Scientist: The target is a bacterial ester cyclase, with this sequence: MLATTAQATDLKVLAQRFIDDVINARDLDGALTEMVVEDFVEQNPLPGQGPGRAGLADVLAGMFAAFPDLHWTLRDTVVENDRVMSLSTWTGTHRGDFMGIPATGRSVEVEAWTIDWYRDDRMVQSRIIMDVAGLLMQLGVIPAPAAD

The starting binder is a nanobody, numbered sequentially along its chain: AVQLQASGGGFVQPGGSLRLSCAASGFTSKYYAMGWFRQAPGKEREFVSAIDWVDGTTYYADSVKGRFTISRDNSKNTVYLQMNSLRAEDTATYYCARSYAIDDLLEGNDGGGIVWGQGTQVTVSS

This is the structural model for those sequences.
């Protein structure tokens, strides 16, 4: 009798919890280790990102250092079977080195999409794309497209 | 589990020197910042110094600038605070702290994932 919608609700809860506890609360030693498997795989790693959960922790720590006021907002989710696709935006003020770019002091708002795969309530792999061009334009590192 | 072990406190005369150290272990990421805070009896905990993991930039409270030097030995995951020209008002319990975001240390934002070490007592008295 029970439909499979219970799994969909659980993954949406996990997606929100990851943003709230791991990212916005900066809990890389507690929540991250509870929610992500050690041999985690990022399918679209940033340049220089190391393997596994430790590599993800390093990327997040790098973002926290470069954007100390970093805040992520979950905008929407779609769930299919064992995976959740999330649309998020994050904001921050560029106060430290990021991707080789010295602090600019500028504030940014960046859109990101992820697909996260879960097994036994723990994230086993992810694929992320963010609006890097928009980020670089907002930081003033590359010019905005000309009005024509 | 994350652990911060501070040491090097003691009794010293005014004008003297001490070197505090804080060894860190158990981190999920190698990119962290460390700092020192102090608390005198009846006072609120106050920022002393911090060092940024990204570029090694150092920060100092005005009251210690020029007298205290923070440094880091990456091979030992240890931060040091060299305290010179000590004054009676430097008497306090000194705490090391770690965060993944330097601004949390600079602003004392305890809700931002700061991990605190146990204190080490520094007493400056004639």

All structures and binding outcomes here are computed, not measured.

If we introduce T28->D, W53->Q and D103->T, should we expect the binder to improve?

Colleague: No, expect a decline, with no reliable bound structure. Binder T28 originally hydrogen-bonds to target D29 and the backbone of L28, and rests against A57; an aspartate there may be repelled by D29. But binder D103, which touches target P68, also changes, as does W53, which has no lasting contact, so the cause is uncertain.

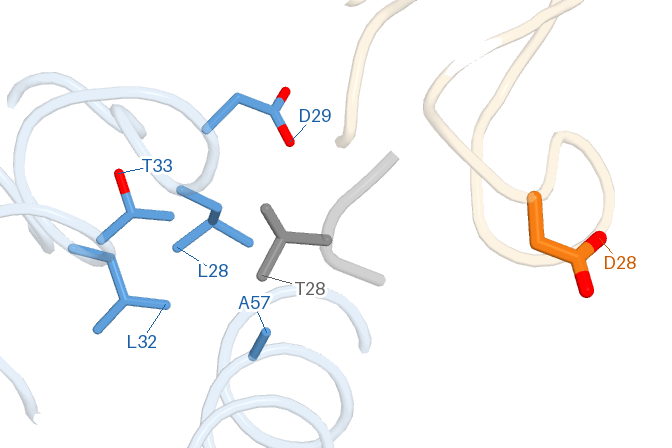
T28->D overlaid on the earlier pose near target L28, D29 and A57, with the old side chain gray, the new one orange and target residues blue. Here and below, any dashes link polar atoms that lie close in one sampled model; a bond that most other predictions lack is treated as absent in the text.

Scientist: Does Y100->K reduce the starting binder's affinity?

Colleague: Yes, predicted affinity decreases. This CDR3 tyrosine lies against target L28, D29 and A61 and hydrogen-bonds to D29. The lysine design cannot be placed confidently, but a flexible charged chain is probably a poor substitute for the broad ring.

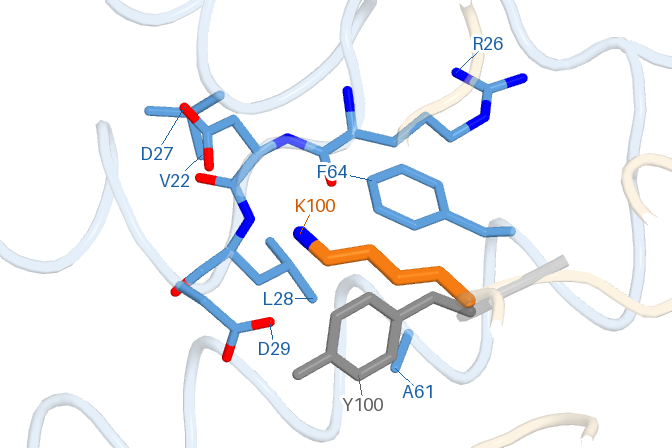
Y100->K overlaid on the earlier pose near target L28, D29 and A61.

Scientist: Relative to the start, is a design with Y31->K, Y100->V and A101->M tighter or looser?

Colleague: Looser, by prediction, and its position is uncertain. Beforehand, binder Y31 leans on target D58, and binder A101 grazes target F64. Valine lacks the reach and hydroxyl of Y100, which may matter, though the mutations' effects cannot be separated here.

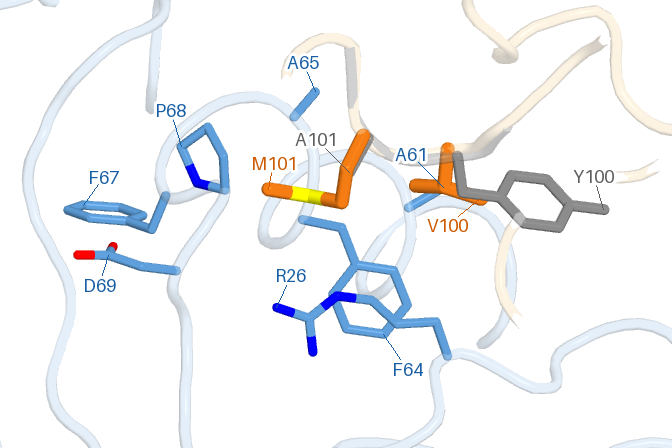
Y100->V and A101->M overlaid on the earlier pose near target A61, F64 and P68.

Scientist: Does the binder lose affinity with T28->M, S29->L and R98->G?

Colleague: Yes, a loss is predicted, and no dependable pose emerges. Binder T28 and S29 hydrogen-bond to target D29 and D58 respectively, while binder R98 forms a salt bridge with D29. The replacements offer those acids no polar side chain, which plausibly explains the combined loss.

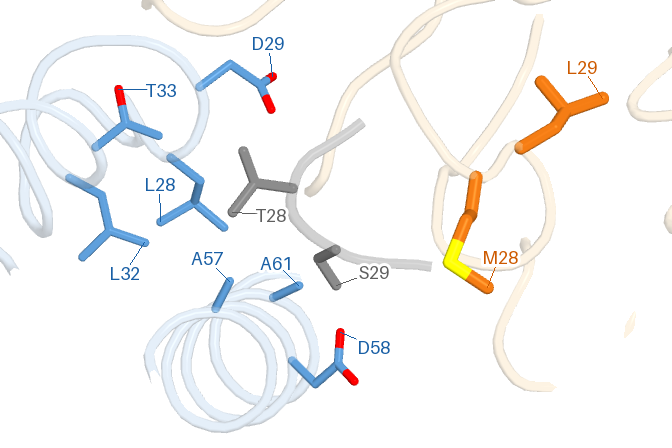
T28->M and S29->L overlaid on the earlier pose near target D29, A57 and D58.

Scientist: Is a design with T28->M, V54->F and Y100->H worth pursuing for binding?

Colleague: No, it is predicted to bind worse, so the start remains the best design so far. The new contacts are uncertain, but methionine lacks the hydroxyl of binder T28, and histidine offers less surface than Y100. Both changes could loosen the hold around target L28 and D29. Binder V54, in CDR2, has no steady contact beforehand.

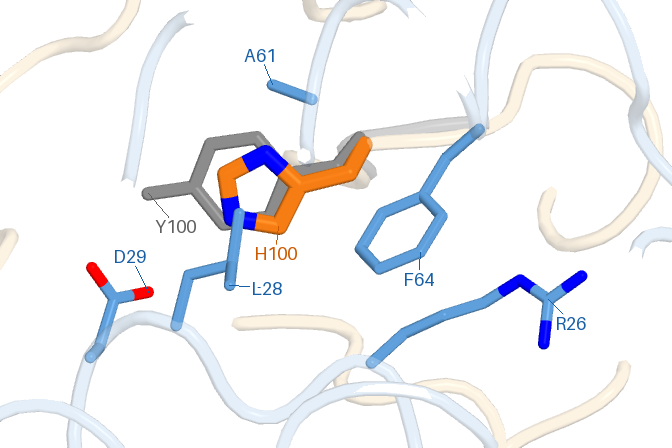
Y100->H near target L28, D29 and A61.

Scientist: Would Y31->K alone outcompete the starting binder?

Colleague: Yes, plausibly: the predicted gain is large, making this the best design so far. Like tyrosine, this CDR1 lysine rests against target D58, and its positive charge probably suits that acid, though no salt bridge is modelled. Binder Y100 gains contact with target R26 and F64, and binder A101 with target P68. Meanwhile, binder K30 loses its backbone hydrogen bond and packing with D58, and Y100 its hydrogen bond to target D29. The earlier companion mutations, Y100->V and A101->M, apparently mask the benefit.

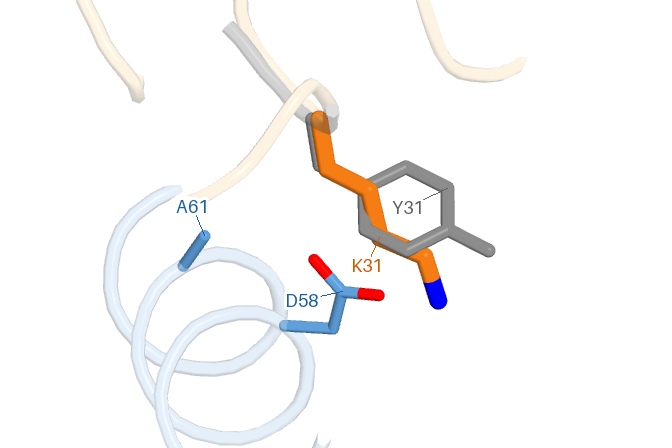
Y31->K near target D58 and A61.

Scientist: Keeping K31, if we introduce E107->R, should we expect improvement?

Colleague: No, expect a steep decline. Neither residue at this CDR3 position steadily touches the target. Binder Y100 trades contact with target R26 for packing and a hydrogen bond with D29, but that doesn't clearly explain so large a loss.

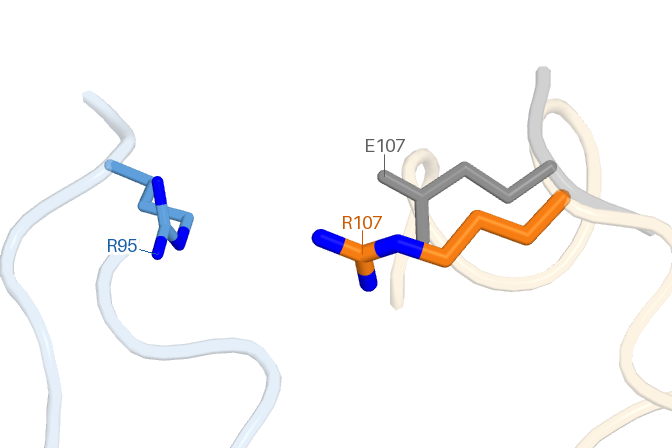
E107->R near target R95.

Scientist: Does D52->N reduce the K31 design's affinity?

Colleague: Yes, predicted affinity falls sharply. This CDR2 position has no stable target contact before or after, although binder Y100 again picks up target D29. The aspartate might support the binder's loop shape, but the contacts leave the result unexplained.

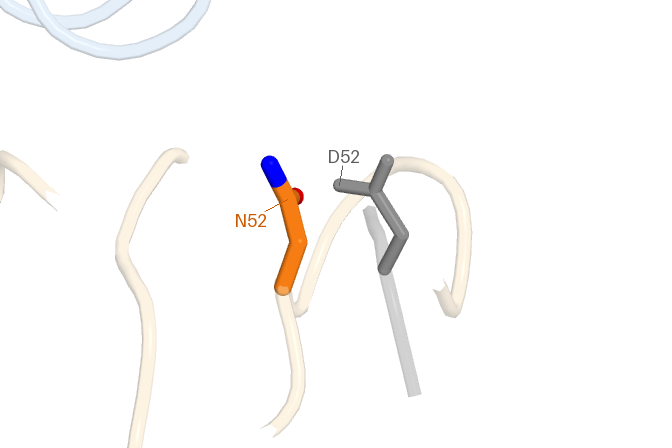
D52->N, with no target residue close enough to draw.

Scientist: Relative to the best design so far, is one with S29->K, K30->D and Y100->F tighter or looser?

Colleague: Much looser, by prediction, with no trustworthy pose. Binder S29 hydrogen-bonds to target D58, and binder K30 brushes it, so the mutations remove a small donor and may bring acid near acid. Phenylalanine keeps a ring where Y100 meets target R26, L28, A61 and F64, but drops the hydroxyl. Any of these could contribute.

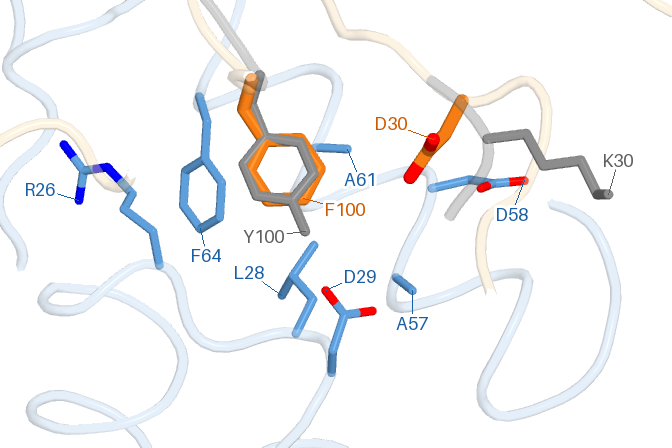
Y100->F and K30->D overlaid on the earlier pose near target L28, D58 and F64.

Scientist: Does the K31 design lose affinity with V54->E?

Colleague: Yes, it is predicted to. Binder V54 now sits against target D97. Glutamate keeps that contact but puts negative charges together, so repulsion is a likely cause. Binder Y100 also loses touch with target R26.

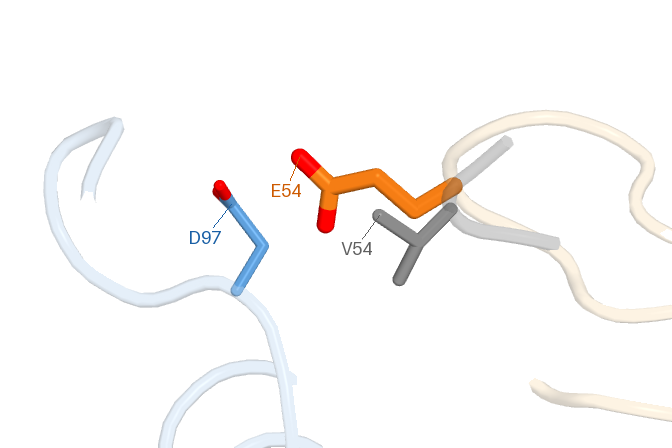
V54->E beside target D97.

Scientist: Is adding S29->L, V54->N and D103->E worth pursuing?

Colleague: No, predicted binding is far worse, and the binder's placement is unresolved. Leucine cannot reproduce the side-chain hydrogen bond from binder S29 to target D58. That is only one candidate, since binder V54, against target D97, and binder D103, skimming target P68 and R95, change too.

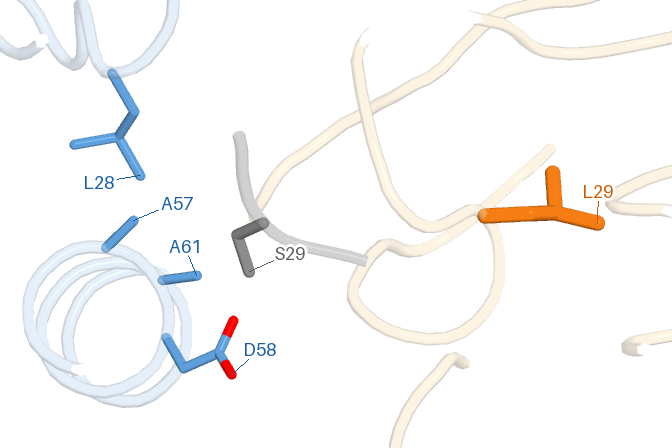
S29->L overlaid on the earlier pose near target A57 and D58.

Scientist: Would a K31->N design outcompete the best design so far?

Colleague: No, it is expected to lose by a wide margin. Asparagine replaces lysine's packing against target D58 with a hydrogen bond to that residue's backbone. With neutral tyrosine and asparagine both well behind lysine, positive charge seems valuable here.

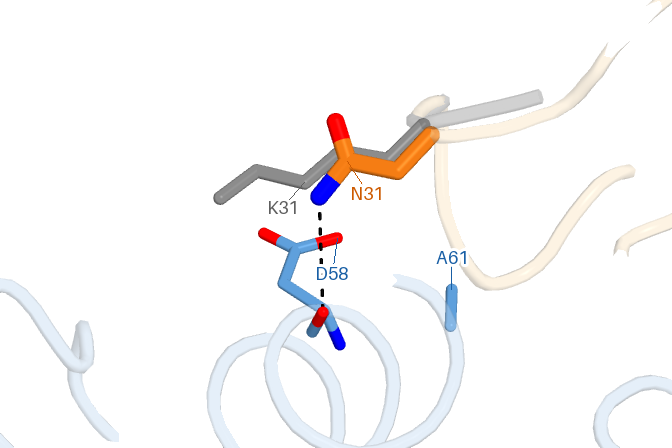
K31->N near target D58 and A61.

Scientist: If we introduce K31->N, A101->S and D103->E together, should we expect improvement?

Colleague: No, expect a large decline, without a reliable bound structure. Binder K31 beside target D58 is gone, a change that is costly even alone. Whether making binder A101 polar beside target P68, or lengthening binder D103 near P68 and R95, adds harm is unclear.

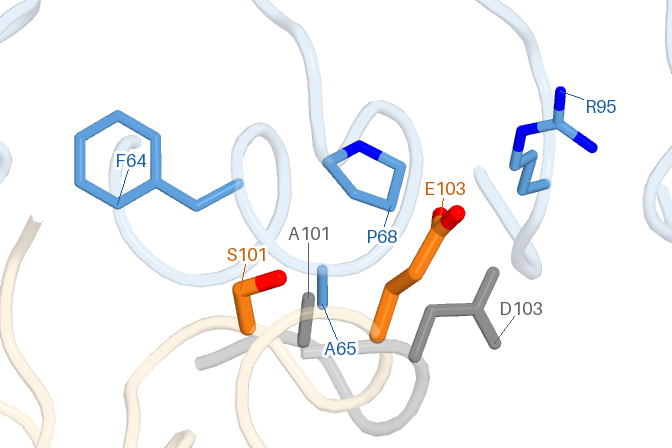
D103->E and A101->S near target F64, P68 and R95.

Scientist: Does D103->E alone reduce the K31 design's affinity?

Colleague: No, predicted affinity seems steady. The longer acid settles against target P68, where aspartate only grazes P68 and R95. The closer contact brings no evident benefit, so the best design so far stands.

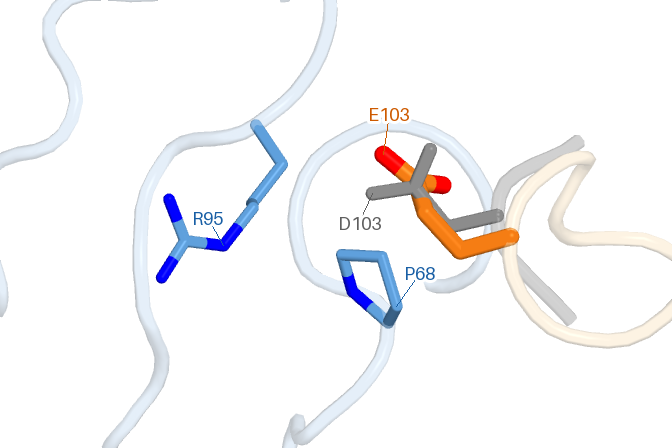
D103->E near target P68 and R95.

Scientist: Relative to that best design, is one with G26->R, W53->F and D103->E tighter or looser?

Colleague: Tighter, by prediction, and all three mutations carry forward. Binder position 26 still just brushes target D29, position 53 has no steady contact, and position 103 skims target P68 and R95. Binder K30 regains its backbone hydrogen bond to target D58. Arginine might complement D29's charge, but the contacts don't establish which mutation helps.

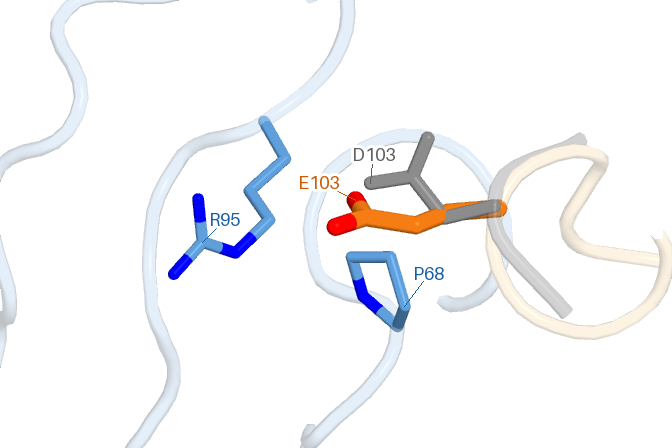
D103->E shown with target P68 and R95.

Scientist: Does this new design lose affinity with E103->D?

Colleague: No, predicted affinity is preserved, and the best design so far keeps E103. Either acid only lightly touches target P68 and R95. The preceding gain therefore probably comes from G26->R, W53->F or both.

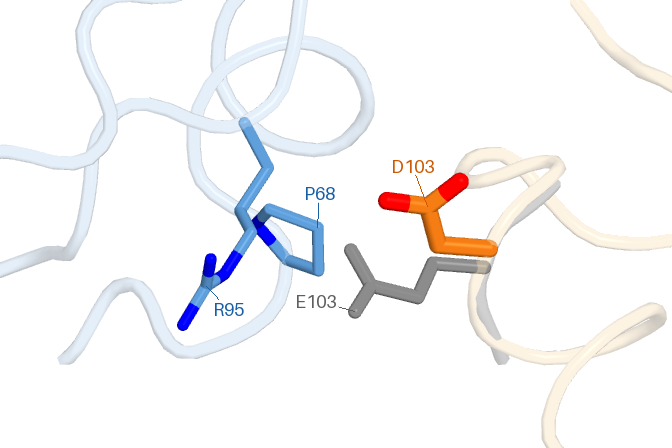
E103->D near target P68 and R95.

Scientist: Which design is best overall?

Colleague: The one carrying G26->R, Y31->K, W53->F and D103->E, predicted to bind far better than the start, with a confidently modelled interface. Its sequence is: AVQLQASGGGFVQPGGSLRLSCAASRFTSKKYAMGWFRQAPGKEREFVSAIDFVDGTTYYADSVKGRFTISRDNSKNTVYLQMNSLRAEDTATYYCARSYAIEDLLEGNDGGGIVWGQGTQVTVSS

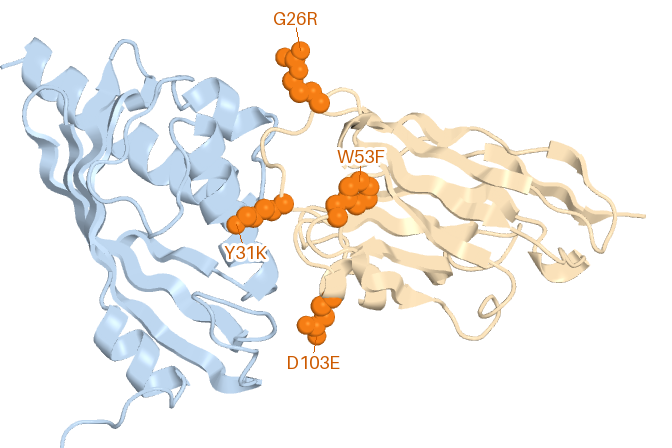
The whole final complex, with the target pale blue, the binder pale orange and side chains that differ from the start as orange spheres.

Scientist: What does this target want from a binder?

Colleague: The predictions favor hydrogen-bond donors and positive charges facing target D29 and D58. At D29, binder T28 and Y100 supply hydrogen bonds, R98 a salt bridge and framework V2 packing. At D58, binder S29 supplies a hydrogen bond, K30 a backbone hydrogen bond and a salt bridge, and K31 the clearest gain from a single mutation.

They also favor tyrosine at binder position 100, spread across target R26, L28, A61 and F64, with binder A101 beside target P68. Small hydroxyl side chains at binder 28 and 29 look worth keeping, though that evidence comes only from combined mutations. Binder R26 and F53 are favored as a pair, and either acid serves at 103.

The predictions argue against lysine at binder 100, asparagine at 31, and glutamate at 54 beside target D97. Nor do they favor positive charge everywhere: binder D52->N and E107->R both sharply weaken predicted binding, although neither position steadily touches the target.